Side-chain changes in a minibinder designed against a DUF1653 domain-containing protein

The binder covers a surface of the DUF1653 domain-containing protein that is built mainly from β-strands, with loops around the margins. Aliphatic and aromatic side chains lie there among polar and charged ones. The target sequence, which may represent one domain of the protein, is: MNLPAPAVPGIYRHYKGQRYRVLGTARHSETLEPMVVYQALYGEHGLWVRPAAMFAETVDLHGTPTARFALEQAEADPAGNTPAPAGMNP

The starting design is a minibinder of 70 residues: MSKRERYDFRFPARNLEGVSASDGEMVEVEVEVDPDNPNSVNVKAKTSNEEVREFVVRFFREAFRERFKE

All structures and binding effects described here come from prediction, and none has been measured. The model cannot place the starting design on the target with confidence. Each mutant is made from, and compared with, the best design so far, called the reference. Changes always refer to the binder, and target residues are identified as such.

1. F60H, in the binder's helix, underperforms the starting design in silico. Histidine is smaller and more polar than phenylalanine, so the change may weaken hydrophobic packing. Neither design has a reliable position on the target, however, and no particular contact can be held responsible.

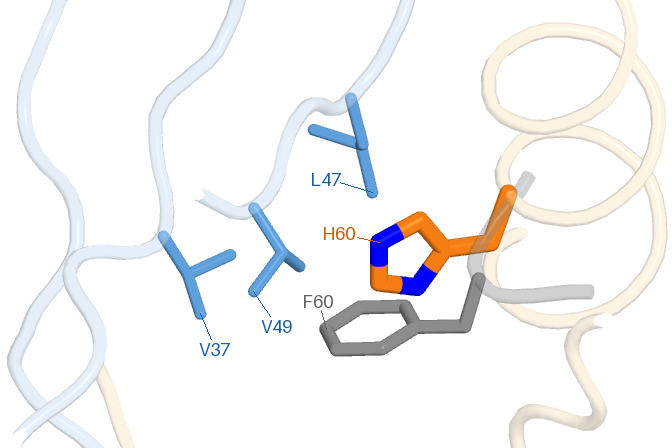
F60H with target Val37, Leu47 and Val49; in the close-ups, the old side chain is gray, the new one orange and the target's residues blue. Throughout, dashed lines are the polar contacts of just the one model drawn; a bond that most other predictions lack is treated as absent in the text.

2. Y7N/D8F/E17Y/A63M is less likely to bind than the starting design, by the model. The changes remove an aromatic ring from the first strand, replace acidic residues in that strand and in a loop with aromatic ones, and enlarge a helical side chain. The complex is uncertain before and after, so contacts offer no explanation.

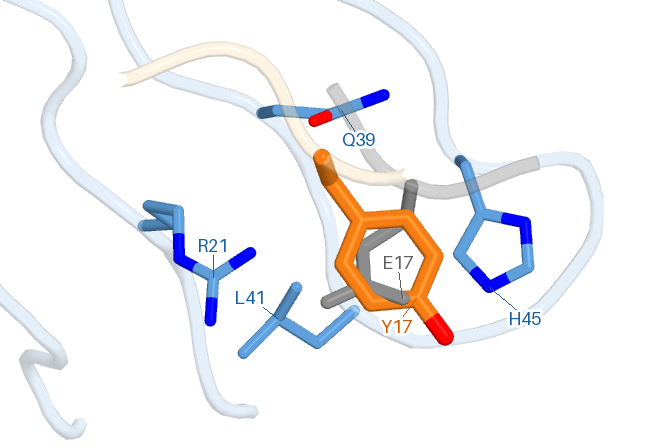
The E17Y change, shown with target Arg21, Gln39, Leu41 and His45.

3. With F11V, in the first strand, the binder underperforms in silico. Valine generally suits a β-strand but offers much less hydrophobic surface than phenylalanine. Whether that matters for the binder's own fold or for the interface is unclear, since neither design is placed with confidence.

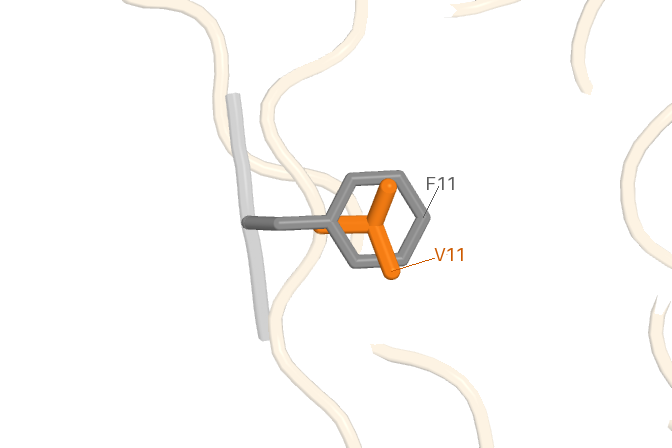
F11V, with the old binder laid onto the new pose and no target residue close enough to be drawn.

4. K3R performs about as well as the starting design in silico. Lys3, in a loop near the binder's N-terminus, has no dependable contacts to compare, while Arg3 is modelled in a salt bridge with target Glu30. The exchange preserves the positive charge, which may be why it matters little. The starting design remains the reference.

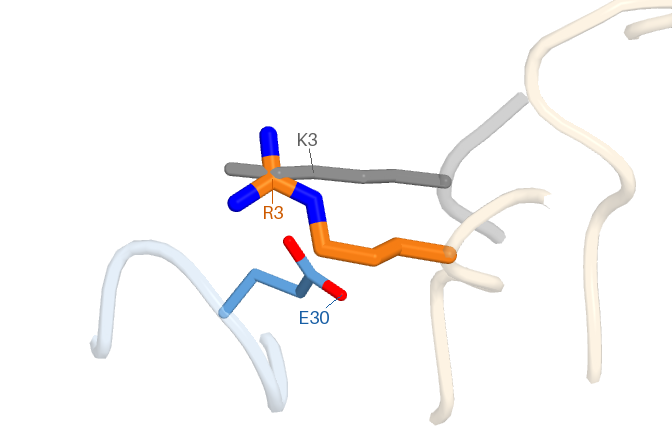
K3R beside target Glu30.

5. N15R, in the loop after the first strand, makes the binder far more likely to bind, by the model. Where the Asn15 design has no settled placement, Arg15 lies against target Pro9, Arg21 and Leu23. Its side chain forms a salt bridge with target Glu75 and a hydrogen bond to the backbone of target Leu23, while its own backbone hydrogen-bonds to target Arg21. Arginine appears to suit this site because its long stem supplies packing and its charged tip reaches polar partners. This mutant becomes the reference.

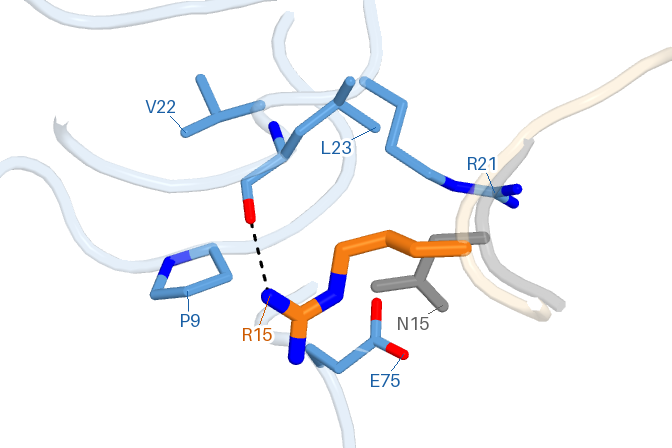
N15R among target Pro9, Arg21, Val22, Leu23 and Glu75.

6. A63W underperforms the new reference by a wide margin in silico. Ala63, on the helix, rests against target Leu47 and Trp48, and with tryptophan in its place the model no longer finds a convincing complex. The helix probably approaches the target too closely here to accommodate an indole ring.

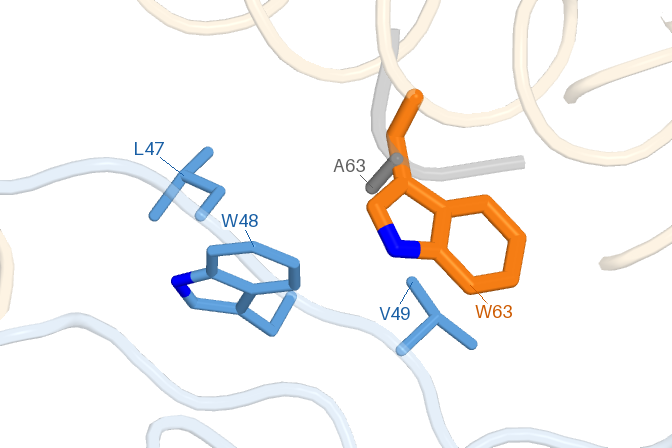
A63W with target Leu47, Trp48 and Val49.

7. The model rates D8Q/F59L/F64M/R67W as less likely to bind. In the reference, Asp8 shares a backbone hydrogen bond with target Arg27, whereas Gln8 only grazes target Thr25 and Ala26, and the neighbouring Phe9 loses contact with target Leu23 and Gly24. On the helix, Leu59 keeps target Leu47 but not Gly46, Met64 still meets target Val49, and Trp67 trades target Val49 for Met54 while retaining Met35 and Pro51. Arg15 gains a salt bridge with target Asp77. Loosened strand pairing is a plausible cause of the decline, though no single change can be blamed.

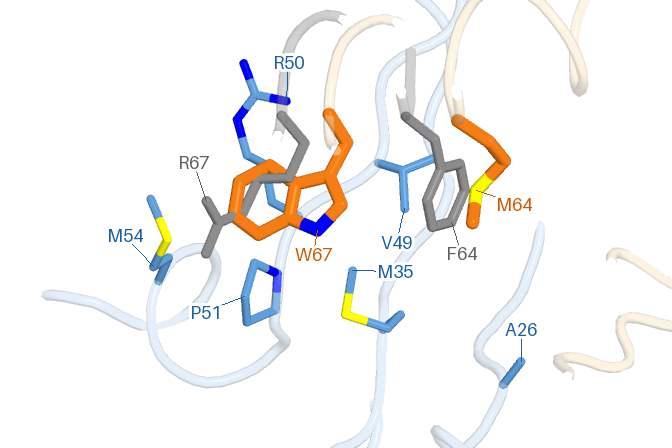
R67W and F64M with target Ala26, Met35, Val49, Arg50, Pro51 and Met54.

8. R15A leaves the binder far less likely to bind, by the model. A methyl group can reproduce neither the salt bridge with target Glu75 nor the side-chain hydrogen bond to the backbone of target Leu23, and it offers little packing. The placement of the whole binder becomes uncertain, which supports the view of Arg15 as an anchor.

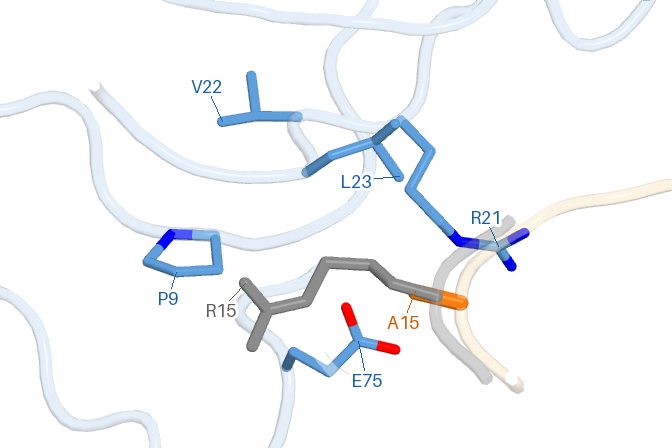
R15A with target Pro9, Arg21, Val22, Leu23 and Glu75.

9. In silico, E5A/R6S/R15W/F64M greatly underperforms the reference. Trp15 preserves the packing against target Pro9, Arg21 and Leu23 and the backbone hydrogen bond to Arg21, but it touches target Glu75 without a salt bridge and makes no hydrogen bond to Leu23. Glu5 hydrogen-bonds to target His28, which Ala5 merely brushes. Ser6 retains only the backbone pairing from the contacts of Arg6 with target Ser29, and Met64 stays on target Val49. Lys3 also loses its salt bridge with target Glu30. The result suggests that bulk cannot replace polar interactions, although these losses are spread over several positions.

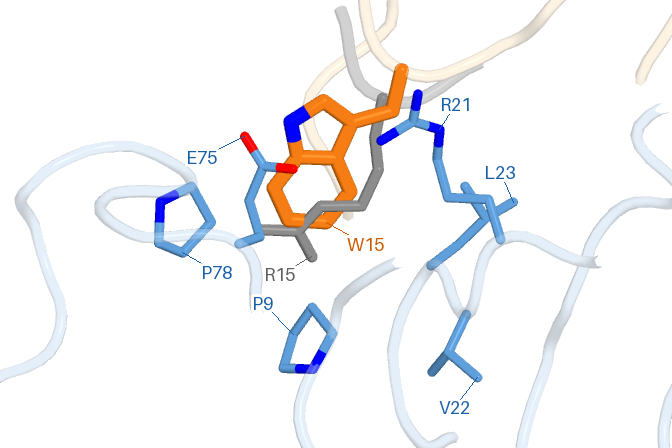
R15W with target Pro9, Arg21, Val22, Leu23, Glu75 and Pro78.

10. The F11K mutant is far less likely to bind, according to the model. Phe11 rests on target Leu23, whereas the lysine design cannot be positioned reliably. Exchanging a large nonpolar ring for a flexible, charged side chain probably disfavours this hydrophobic contact and may also disturb the binder's own packing.

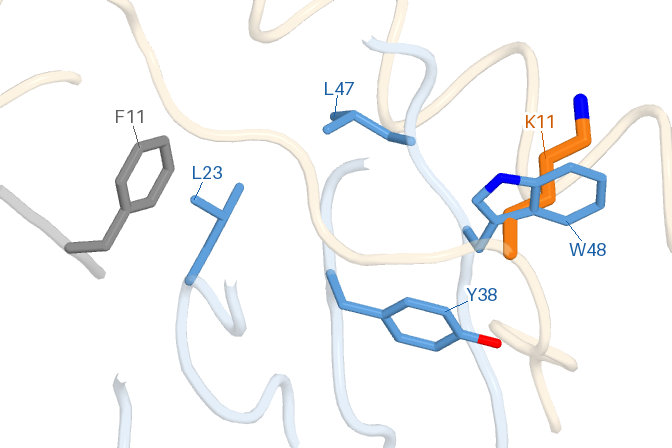
F11K, with the mutant laid onto the earlier design's pose, alongside target Leu23, Tyr38, Leu47 and Trp48.

11. R67F outperforms the reference in silico. At this helical position, both arginine and phenylalanine contact target Met35, Val49 and Pro51, so the identity of the partners does not explain the gain. These partners are nonpolar, and a phenyl ring presumably matches them better than a side chain ending in a charge. R67F is carried forward with N15R.

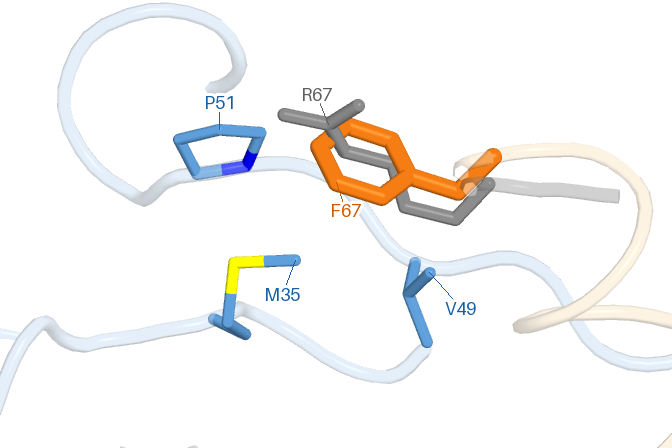
R67F with target Met35, Val49 and Pro51.

12. K3G/F11V/F60Q/A63V underperforms heavily in silico. In the reference, Lys3 pairs with target Glu30, Phe11 lightly touches target Leu23, Phe60 covers target Val37 and Leu47, and Ala63 sits against target Leu47 and Trp48. The mutant yields no trustworthy arrangement. A polar residue at position 60 and extra bulk at position 63 could both spoil the helix's fit, in keeping with F60H and A63W, but F11V is also unfavourable alone in the starting design, and the effects cannot be separated.

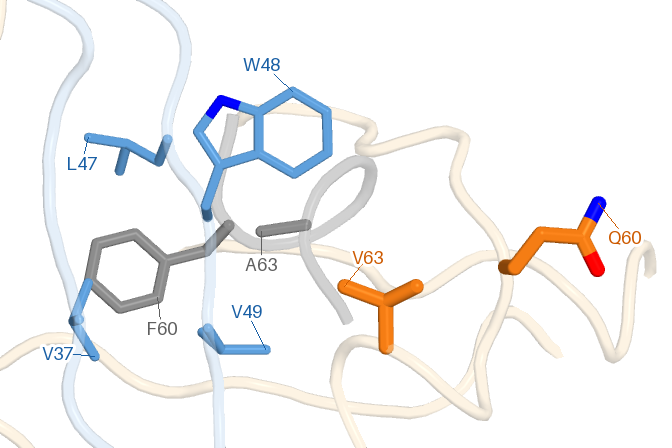
A63V and F60Q, with the mutant laid onto the earlier design's pose, near target Val37, Leu47, Trp48 and Val49.

13. By the model, D8N/F11I/R15G/E17F is far less likely to bind. Its position on the target is unresolved, so only the old contacts offer guidance. Glycine removes the Arg15 side chain and its link to target Glu75. Phenylalanine removes the charge of Glu17, which forms a salt bridge with target Arg21 and lies against target Gln39, Leu41 and His45. The strand changes affect residues that meet target Arg27 and Leu23. Given R15A, losing arginine might be enough, but the other changes may contribute.

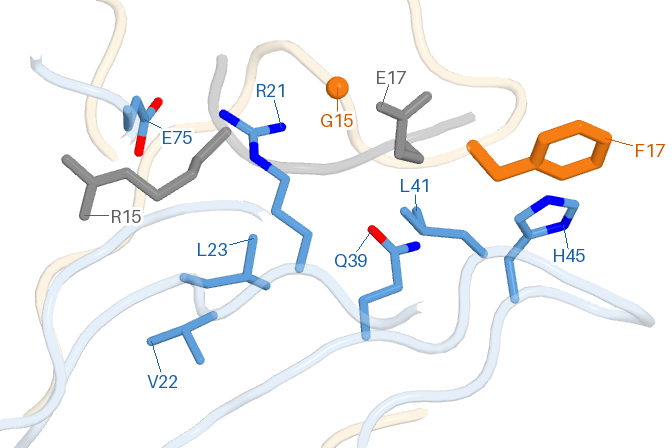
E17F and R15G with target Arg21, Val22, Leu23, Gln39, Leu41, His45 and Glu75.

14. Y7W/F9L/F59L/E70Q is more likely to bind than the reference, by the model. Trp7 keeps the contacts of tyrosine with target Arg27, His28 and Met35 and extends to Ala26. Leu9 gives up target Leu23 but still covers Gly24, Thr25, Ala26 and Val37. Leu59 keeps target Leu47 without Gly46, and position 70 has no persistent target contact in either form. Elsewhere, Pro12 now meets target Pro78, and Arg15 gains packing against target Arg21 and a hydrogen bond to the backbone of target Ala76. The hydrogen bond from Glu5 to target His28 and the salt bridge from Arg58 to target Glu44 are lost. The strand and following loop may be better seated, though no one change can be credited. All four changes enter the reference.

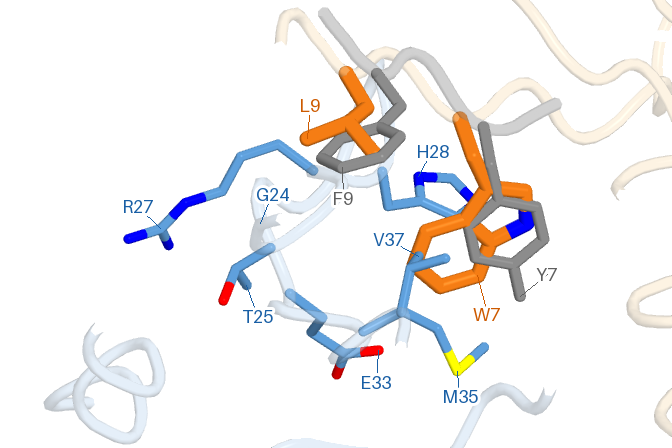
F9L and Y7W with target Gly24, Thr25, Arg27, His28, Glu33, Met35 and Val37.

15. E17A is roughly level with the reference in silico. Alanine keeps the hydrogen bond from its backbone to target Gln39 and the contact with target His45, but loses the salt bridge with target Arg21 and the packing against Gln39 and Leu41. Meanwhile, Glu5 regains its hydrogen bond to target His28, and Arg15 loses the one to target Ala76. The Glu17 side chain seems to add little overall, perhaps because water competes for its salt bridge. The change is not kept.

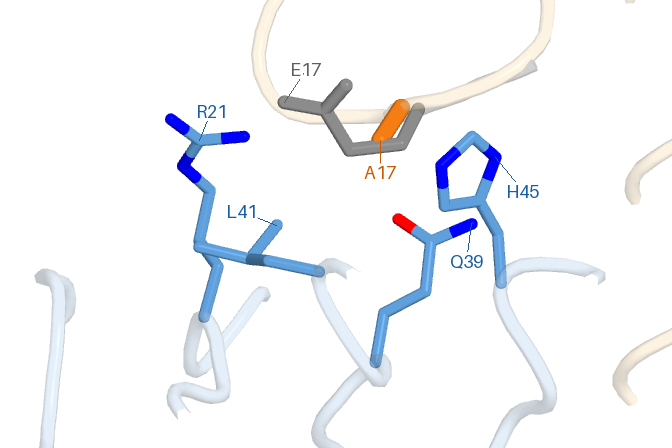
E17A with target Arg21, Gln39, Leu41 and His45.

16. With L16M, the modelled likelihood of binding is essentially unchanged. Leucine and methionine both lean on target Leu23 from the binder's loop, and their similar size and hydrophobicity probably let either serve. The reference retains Leu16.

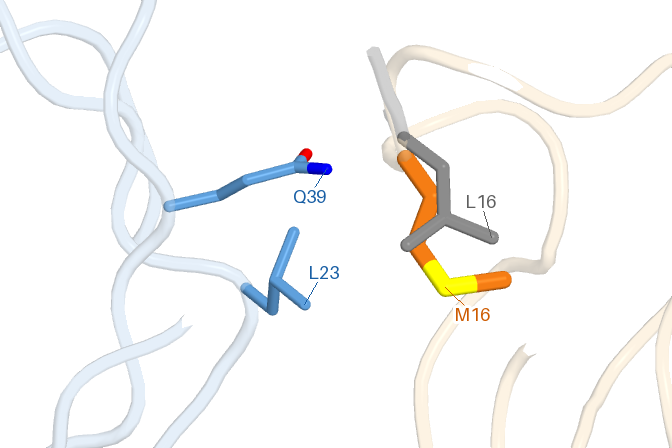
L16M with target Leu23 and Gln39.

17. W7Y/R15F/N39K/F67R underperforms the reference in silico. The return to Tyr7 gives up target Ala26, and the return to Arg67 gives up target Val49. Phe15 lies against target Pro9, Leu23 and Glu75 and keeps the backbone hydrogen bond to target Arg21, but cannot make arginine's salt bridge or side-chain hydrogen bonds. Loop position 39 has no lasting target contact either way. Ala63 loses target Trp48, while Arg14 gains a hydrogen bond to the backbone of target Ala76. The decline is consistent with the earlier single changes at positions 15 and 67, although their shares here are unknown.

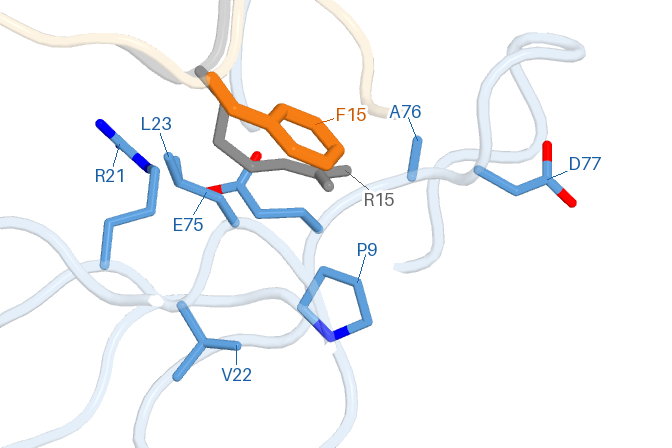
R15F with target Pro9, Arg21, Val22, Leu23, Glu75, Ala76 and Asp77.

The best design overall is mutant 14, which differs from the start by Y7W/F9L/N15R/F59L/R67F/E70Q. By the model, it is far more likely to bind than the starting design, and its interface is predicted with confidence. Its sequence is: MSKRERWDLRFPARRLEGVSASDGEMVEVEVEVDPDNPNSVNVKAKTSNEEVREFVVRLFREAFREFFKQ

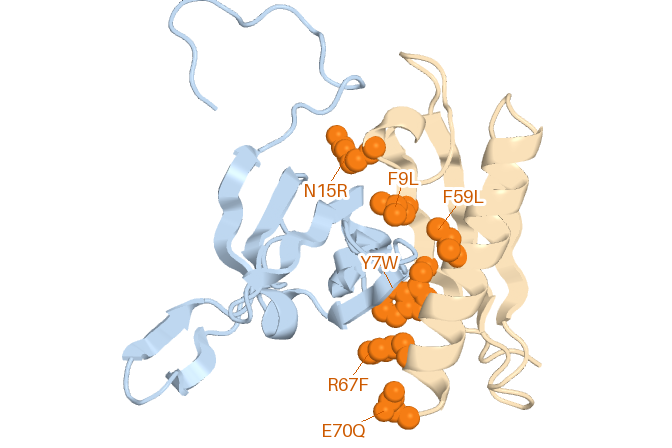
The whole final complex, with the target in pale blue, the binder in pale orange and the side chains that differ from the start as orange spheres.

The predictions favor a binder that engages this target through a strand, a loop and a helix. The clearest preference is for arginine at loop position 15, where it combines packing, hydrogen bonds to the target backbone and a salt bridge with target Glu75. Its neighbours are more permissive, with leucine or methionine accepted at 16 and glutamate or alanine at 17. In the strand, the backbones of residues 6 and 8 pair with target Ser29 and Arg27, and Phe11 meets target Leu23. Trp7 and Leu9 add hydrophobic cover around target Ala26, Met35 and Val37, though they are supported only as part of a combined mutant.

On the helix, the predictions favor a nonpolar face: Leu59 and Phe60 over target Leu47, a small Ala63 against target Leu47 and Trp48, Phe64 on target Val49, and Phe67 on target Met35, Val49 and Pro51. The changes to avoid, by the model, are replacing Arg15, putting a smaller or charged residue at 11, introducing polarity at 60, adding bulk at 63 and restoring arginine at 67.